Interviewer: What surface does this antibody Fv cover on its target, an AlpA family phage regulatory protein?

Designer: A patch of helices and loops running out to the C-terminal tail, mixing charged side chains with tryptophans and leucines. Structures and outcomes here are computed, with no affinity measured.

Interviewer: The target reads: MNRNYVINERERRAITGISRSTWHRWEKAGLVPRRIQLGPRRVAWYLADINDWLEERARDTDPLTT

The starting antibody, numbered sequentially along each chain, reads: VH: QVHLVQSGAEVKKPGASVKVSCKASGYTFTKRYIHWVRQAPGQRLEWMGWIEPKSGDTRYSQKFQDRVTITRDTSASTAYMELSSLRSEDTAVYYCALGGYFLKRPGFGIWGQGTMVTVSS VL: DIVMTQSPDSLAVSLGERATINCKSSQNLLDSDVKKSMLAWYQQKPGQPPKLLFYWASSRQSGVPDRFSGSGSGTDFTLTISSLQAEDVAVYYCHQLYDQPSTFGGGTKVEIK

The two are predicted to dock like this:
């Protein structure tokens, strides 16, 4: 319920099962929720965005194609 | 029903700018990236960039980086692509398309009808 | 950039016969985490936007007739129309989404012989 809760790279990888290099490539391609930069060497993701991504991947049909 | 409806055809002179709109309906506007793709007459499709409407973040093809600006208005469910310093080789049909965010399906499944931009000397 | 090369540039096929379109990428498109190649196929008719036919190389988009099939992995991909119909006259494009910028093939124009 806390849409502002953020997770780090380790947590994102643990939740999604997707490697750092693959996730980064997907981010550049506009295929996954993008990181937010919290500081010079500190990145994070909104947990809500990662959860939304997981929910869409679990569906049998793409909602954009009927 | 998901739709992308683009603004009408434009005729421009070299050196001018053009701004094409793409109005989305039938889905939650902030949930999907919008991509811009152009096609010059008889040529292949060419990806220009994307916007993540929730954040407003963009990424551009290096070819267009210096001349393209993609924006959005979330209250109007509309994305915009502006191309500056137009040249005759920018004559093309410009499309907006929905990309695979939250994918099972990487590919552009929904396209706008296209906007013809003609740059004549 | 990943270069996408299609062959042939154009193809004339009799109604009811098989049409075969090839697409080759300059780099491996296989995504190691999902074990599928990030390649899409589109059909484009004059004056219309592209229509998605396949994603993940071989996964059929809803509404695409069974006579179309996509195959291949890695760097070599094929779109096949098993029995060409009049409405299949179009230009066909492959599209890699593996790495930015995503890039399209040069197209293959399919015509009735």
């Amino acid at each position: 319920m806390n849409r502002n809760y953020v997770i780090n790279e380790r947590e994102r990888r643990a939740i999604t099962g997707i490697s750092r290099s693959t996730w980064h490539r997907w981010e550049k391609a506009g295929l996954v929720p993008r990181r937010i930069q919290l500081g010079p060497r500190r990145v994070a993701w909104y947990l809500a965005d990662i959860n939304d991504w997981l929910e869409e991947r679990a569906r049998d049909t793409d909602p954009l194609t009927t | 029903q998901v739709h992308l409806v683009q603004s009408g055809a434009e005729v421009k002179k070299p050196g001018a700018s053009v701004k094409v709109s793409c109005k989305a309906s039938g889905y939650t506007f902030t949930k999907r990236y919008i991509h811009w793709v152009r096609q010059a007459p008889g040529q292949r499709l060419e990806w220009m960039g994307w916007i993540e409407p929730k954040s407003g973040d963009t990424r551009y093809s290096q070819k267009f980086q210096d001349r393209v600006t993609i924006t959005r208005d979330t209250s109007a469910s509309t994305a915009y692509m502006e191309l500056s310093s137009l040249r005759s080789e920018d004559t093309a049909v410009y499309y907006c398309a929905l990309g695979g965010y939250f994918l099972k399906r990487p590919g552009f499944g929904i396209w706008g009808q296209g906007t013809m931009v003609t740059v004549s000397s | 950039d990943i270069v996408m090369t299609q062959s042939p540039d154009s193809l004339a096929v009799s109604l009811g016969e098989r049409a075969t379109i090839n697409c080759k990428s300059s780099q491996n498109l296989l995504d190691s985490d999902v074990k599928k190649s990030m390649l899409a196929w589109y059909q484009q008719k004059p004056g219309q936007p592209p229509k998605l036919l396949f994603y993940w190389a071989s996964s059929r988009q809803s509404g695409v007739p069974d006579r179309f099939s996509g195959s291949g992995s890695g760097t070599d991909f094929t779109l096949t129309i098993s029995s060409l119909q009049a409405e299949d006259v179009a230009v066909y494009y492959c599209h890699q989404l593996y790495d930015q910028p995503s890039t399209f093939g040069g197209g293959t124009k399919v015509e009735i012989k």

Each mutant is compared with the parent, the best design so far. What about heavy-chain Arg32 to His with Tyr101 to Arg?

Designer: Predicted binding is improved, and both carry forward. His32, in CDR-H1, keeps arginine's contact with target Leu64. In CDR-H3, Arg101 reaches target Pro33 where tyrosine had no steady partner. Heavy-chain Phe102 and Leu103 gain backbone hydrogen bonds to target Leu31, suggesting a better seated loop.

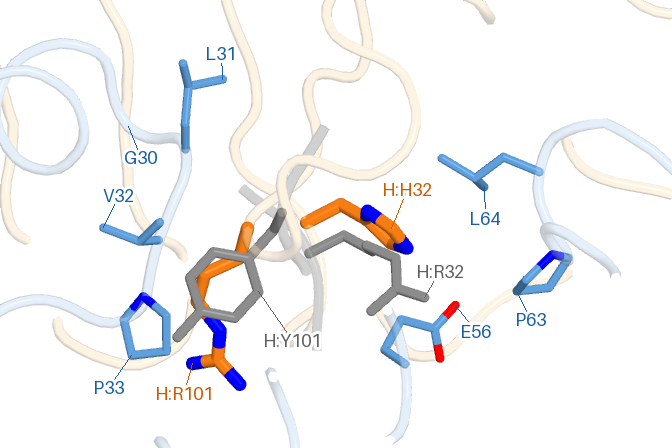
Heavy-chain Arg32 to His and Tyr101 to Arg near target Pro33 and Leu64, with old side chains gray, new ones orange and target residues blue. In every panel, a dashed line is a polar contact in that particular model; a bond that most other predictions lack is treated as absent in the text.

Interviewer: And heavy-chain His32 to Arg with Phe102 to Ser?

Designer: Predicted binding is essentially unchanged, so the parent stays. Serine loses the ring's packing on target Trp53 and the backbone bond to Leu31, while Arg32 forms salt bridges with target Glu56 and Asp62. Gains and losses may cancel.

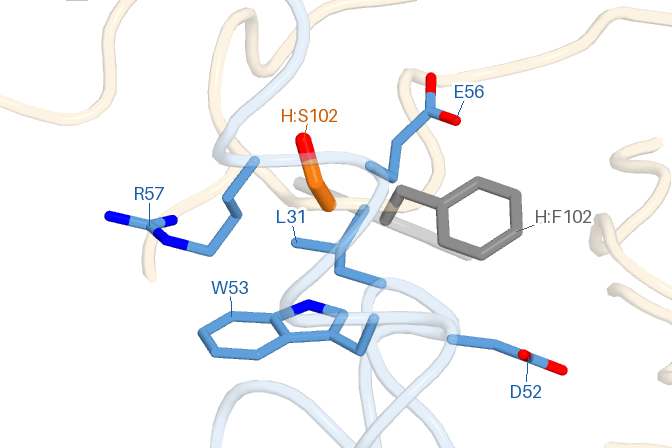
Heavy-chain Phe102 to Ser beside target Trp53, Glu56 and Arg57.

Interviewer: Heavy-chain Arg101 to Ile with light-chain Tyr98 to Phe?

Designer: That pair is predicted to be damaging. Phe98, in CDR-L3, preserves tyrosine's contacts with target Arg25. Ile101 touches target Val32 instead of Pro33, and heavy-chain Leu103 loses its backbone bond to target Leu31, a possible cost.

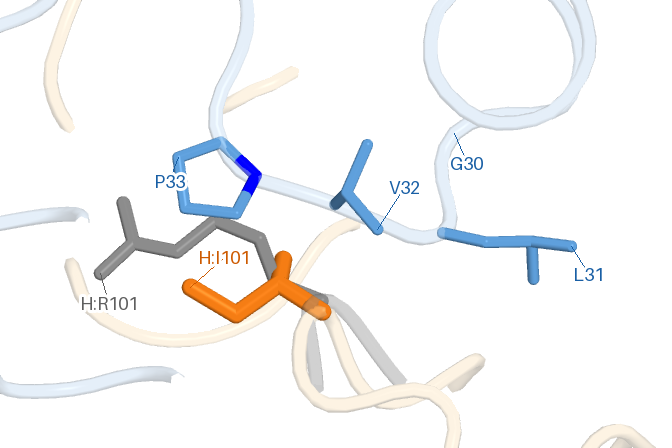
Heavy-chain Arg101 to Ile near target Val32 and Pro33.

Interviewer: How about heavy-chain Gly109 to Tyr with light-chain Gln100 to Phe?

Designer: Predicted binding is greatly improved, giving a new parent. Tyr109 rests on target Leu64, where glycine made no lasting contact, and Phe100 lies against target Lys28, which glutamine only grazed. Both rings plausibly bury more nonpolar surface, though their shares cannot be separated. CDR-H3 also gains hydrogen bonds from its backbone to target Arg57.

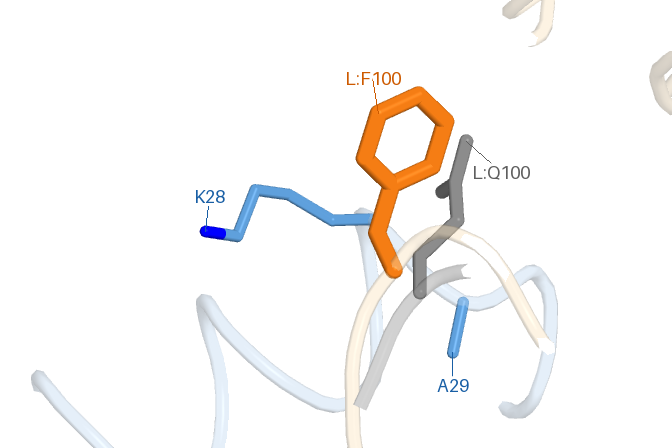
Light-chain Gln100 to Phe beside target Lys28 and Ala29.

Interviewer: What follows from heavy-chain Glu52 to Gln with Arg105 to Lys?

Designer: Predicted binding is sharply reduced. Glu52, in CDR-H2, lay against target Arg34 and hydrogen-bonded to its backbone; neutral glutamine loses hold. Position 105, in CDR-H3, trades contact with target Asp62 for Thr65 and a bond to the Leu64 backbone.

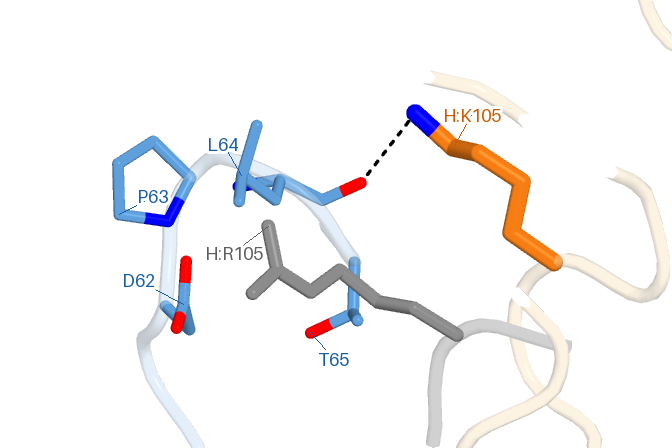
Heavy-chain Arg105 to Lys along target Asp62 through Thr65.

Interviewer: And heavy-chain Glu52 to Gln with Gly100 to Ser?

Designer: This too is predicted to be very damaging. Serine, like glycine, only brushes the target. Gln52 again releases target Arg34, and heavy-chain Tyr33 loses its bond to the target Val32 backbone. The shared replacement makes Gln52 the likely cause, although it never appears alone.

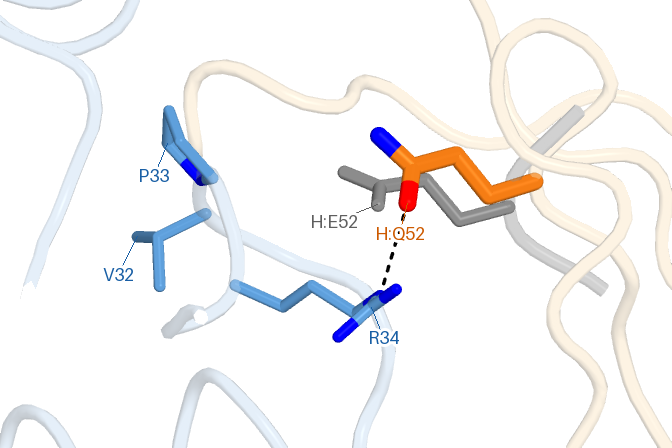
Heavy-chain Glu52 to Gln near target Pro33 and Arg34.

Interviewer: What about heavy-chain Lys31 to Arg, Tyr33 to Leu, Arg59 to Asn and Arg105 to Lys together?

Designer: The set is predicted to be advantageous, and all four join the parent. Arg31 forms salt bridges with target Glu56 and Asp62, where lysine had no stable partner. Leu33 keeps only target Gly30 from tyrosine's broader footprint. Asn59 swaps packing on target Lys28 for a bond to its backbone, and Lys105 again leaves target Asp62 for Leu64 and Thr65. The pose shifts as well, so no single replacement earns the credit.

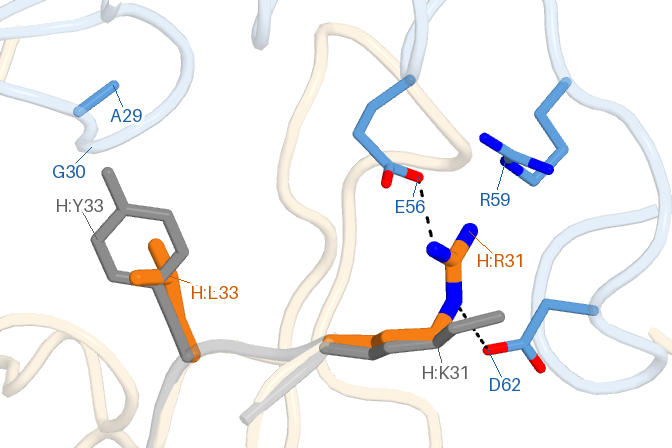
Heavy-chain Tyr33 to Leu and Lys31 to Arg near target Gly30, Glu56 and Asp62, with the old binder laid onto the new pose.

Interviewer: Heavy-chain Trp50 to Phe with Lys105 to Tyr?

Designer: Predicted binding is strongly reduced. Phe50 still covers target Lys28 through Gly30, but lacks the indole NH that bonded to the Lys28 backbone. Tyr105 moves from target Leu64 and Thr65 to Thr61 through Pro63, and heavy-chain Arg31 and His32 lose their bonds to target Asp62. Either disturbance could matter.

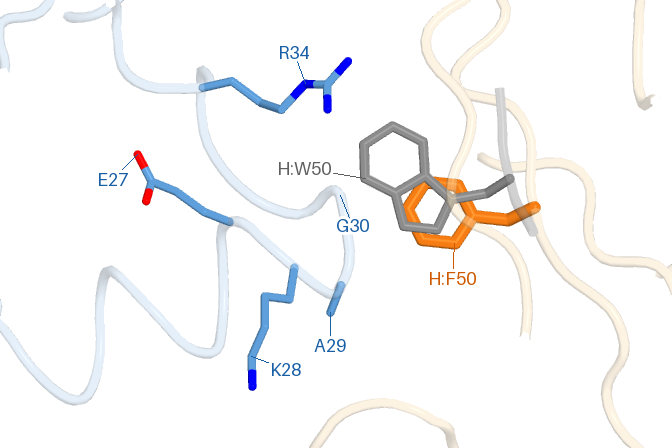
Heavy-chain Trp50 to Phe beside target Lys28, Ala29 and Gly30.

Interviewer: How does heavy-chain Thr58 to Ile with light-chain Tyr98 to Lys fare?

Designer: It is predicted to be damaging. Position 58 bonds to target Arg34 through its backbone, which isoleucine preserves. Lys98 gives up tyrosine's hydrogen bond to target Arg25 and puts a positive charge beside it, probably causing repulsion.

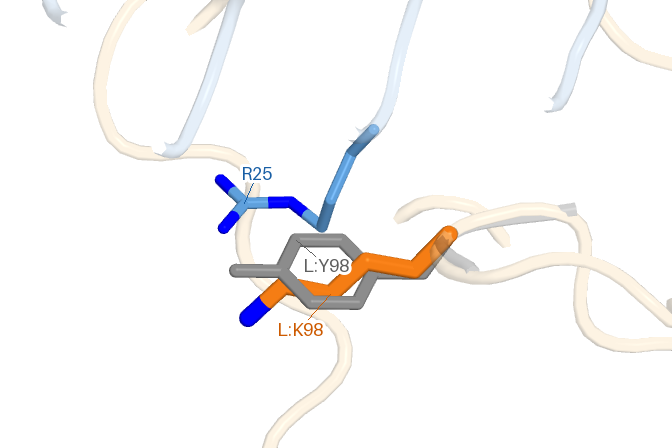
Light-chain Tyr98 to Lys beside target Arg25.

Interviewer: And heavy-chain Tyr27 to Arg with Phe102 to Trp?

Designer: Predicted binding is reduced. Arg27 abandons tyrosine's contact with target Leu64, and heavy-chain Val2 loses that leucine too. Trp102 still sits on target Trp53 and Glu56 but lacks the backbone bond to Leu31, so the larger ring brings no evident benefit.

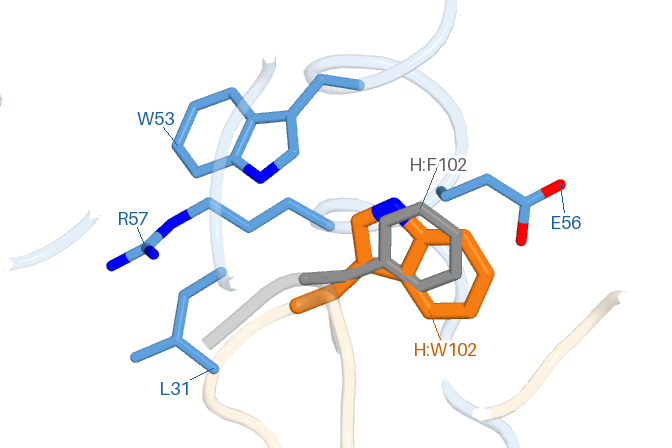
Heavy-chain Phe102 to Trp near target Leu31, Trp53 and Glu56.

Interviewer: Light-chain Asp33 to Tyr with Phe100 to Trp?

Designer: These replacements are predicted to be damaging. Both keep their packing partners, though Tyr33, in CDR-L1, exchanges a hydrogen bond to target Thr22 for one to the Ser19 backbone. Farther off, heavy-chain Arg31 loses target Glu56. The local contacts offer no clear explanation.

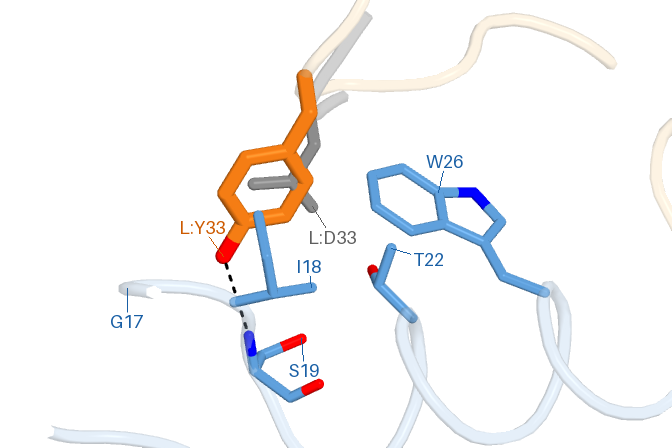
Light-chain Asp33 to Tyr near target Ile18, Ser19, Thr22 and Trp26.

Interviewer: What of heavy-chain Lys104 to Thr with light-chain Asp99 to Tyr?

Designer: Predicted binding is markedly reduced. Long Lys104 reached the backbone of target Arg57 and Arg59; short threonine bonds only to Asp60. Tyr99 stays against target Arg25 but forfeits aspartate's salt bridge with Lys28. Both charged side chains may be useful anchors.

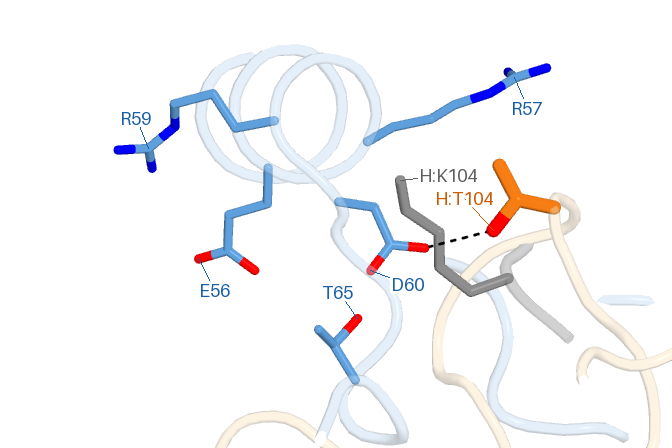
Heavy-chain Lys104 to Thr near target Arg57, Arg59 and Asp60.

Interviewer: Heavy-chain Arg31 to Thr with Leu103 to Tyr?

Designer: The combination is predicted to be damaging. Thr31 loses both salt bridges to target Glu56 and Asp62. Leu103 nestled among target Trp26, Leu31, Trp53 and Arg57; tyrosine leaves the last two and touches Ala29, perhaps fitting that largely hydrophobic spot less well.

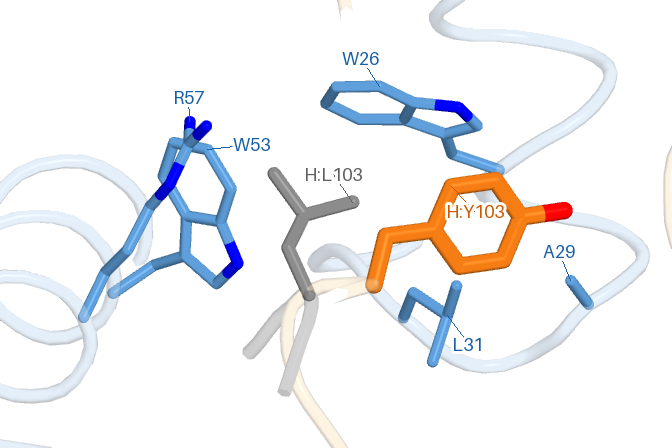
Heavy-chain Leu103 to Tyr among target Trp26, Ala29, Leu31, Trp53 and Arg57.

Interviewer: And light-chain Tyr98 to Leu with Phe100 to Tyr?

Designer: Here predicted binding is reduced. Tyr100 covers target Lys28 and Ala29 as phenylalanine did. Leu98 still touches target Arg25 but loses the hydrogen bond, which may contribute.

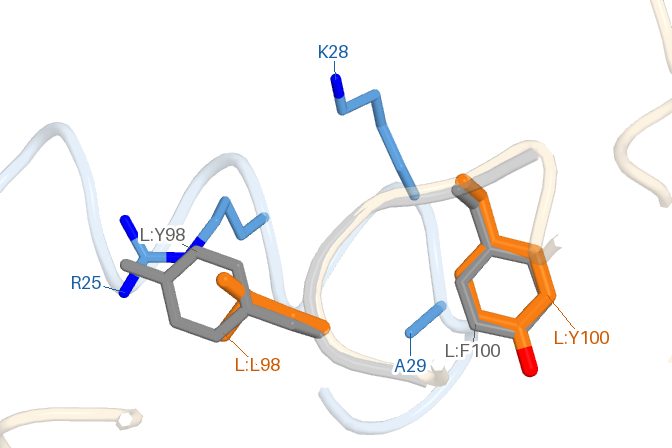
Light-chain Tyr98 to Leu and Phe100 to Tyr beside target Arg25, Lys28 and Ala29.

Interviewer: What about heavy-chain Asn59 to Gln with light-chain Phe100 to Asp?

Designer: They are predicted to be tolerated, without displacing the parent. Gln59 trades a bond to the target Lys28 backbone for one to Arg34. Asp100 loses target Ala29 but stays against Lys28, whose positive charge may suit it. A ring therefore seems optional here.

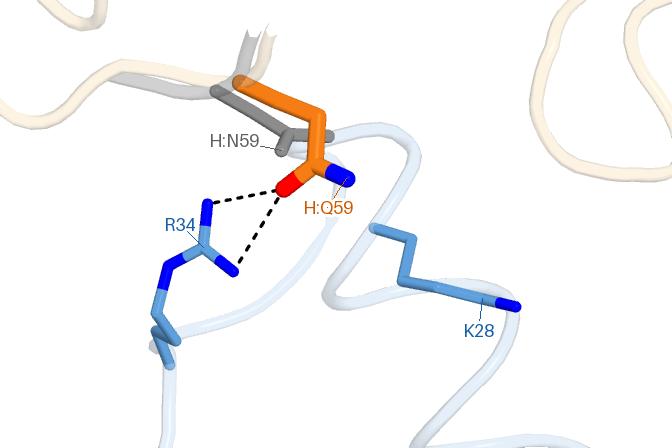
Heavy-chain Asn59 to Gln near target Lys28 and Arg34.

Interviewer: Heavy-chain His32 to Met with Gly100 to Ala?

Designer: Predicted binding is reduced. Methionine lies on target Pro63 and Leu64 but cannot reproduce histidine's hydrogen bond to Asp62. Ala100 scarcely meets the target, like glycine, yet its methyl might disturb CDR-H3: heavy-chain Phe102 loses its backbone bond to target Leu31.

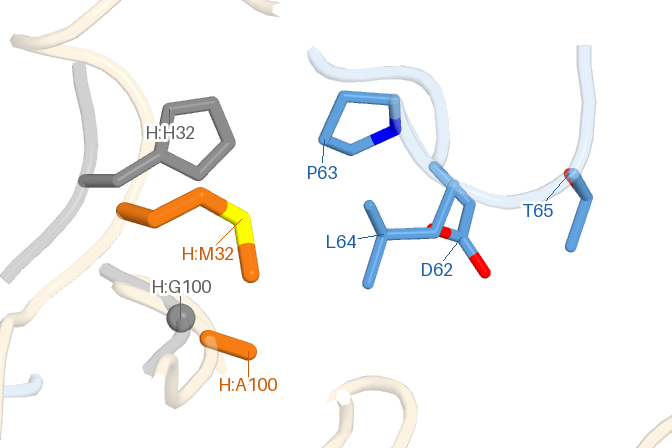
Heavy-chain His32 to Met and Gly100 to Ala near target Asp62, Pro63 and Leu64.

Interviewer: And heavy-chain His32 to Tyr with Arg101 to Val?

Designer: This mutant is predicted to be damaging. Tyr32 keeps the bond to target Asp62 and adds packing, while position 101 hardly touches the target either way. The cause may be indirect, since heavy-chain Arg31 loses target Asp62 and heavy-chain Phe102 again loses its bond to target Leu31.

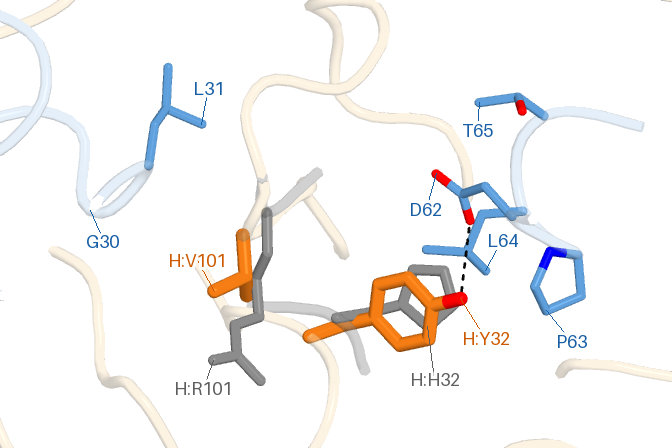
Heavy-chain His32 to Tyr and Arg101 to Val near target Leu31, Asp62 and Leu64.

Interviewer: Which design is best overall?

Designer: The parent carrying heavy-chain Arg31, His32, Leu33, Asn59, Arg101, Lys105 and Tyr109, plus light-chain Phe100. Its modelled interface is confident, and predicted binding is greatly improved over the start.

Its sequence is: VH: QVHLVQSGAEVKKPGASVKVSCKASGYTFTRHLIHWVRQAPGQRLEWMGWIEPKSGDTNYSQKFQDRVTITRDTSASTAYMELSSLRSEDTAVYYCALGGRFLKKPGFYIWGQGTMVTVSS VL: DIVMTQSPDSLAVSLGERATINCKSSQNLLDSDVKKSMLAWYQQKPGQPPKLLFYWASSRQSGVPDRFSGSGSGTDFTLTISSLQAEDVAVYYCHQLYDFPSTFGGGTKVEIK

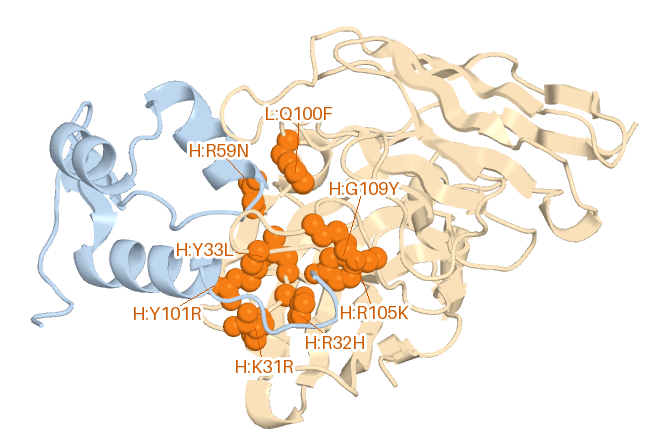
The final complex, with the target pale blue, the binder pale orange and side chains that differ from the start as orange spheres.

Interviewer: So what does this target want from a binder?

Designer: The predictions favor a hydrophobic center, with heavy-chain Leu103 between target Trp26 and Trp53, heavy-chain Phe102 alongside, and heavy-chain Tyr27 and Tyr109 on target Leu64.

Around it, they favor complementary charges: heavy-chain Arg31 facing target Glu56 and Asp62, heavy-chain Asp57 at target Arg34, and light-chain Asp31 and Asp99 at target Arg25 and Lys28. Hydrogen bonds come from heavy-chain His32 to target Asp62, light-chain Tyr98 to target Arg25, and heavy-chain Trp50, Lys104 and Lys105 to the target backbone.

Replacements came in groups, so individual preferences remain inferences. Still, the predictions argue against neutralizing heavy-chain Glu52, enlarging heavy-chain Gly100, shortening heavy-chain Lys104, placing positive charge beside target Arg25, or adding ring bulk where the existing side chain already fits.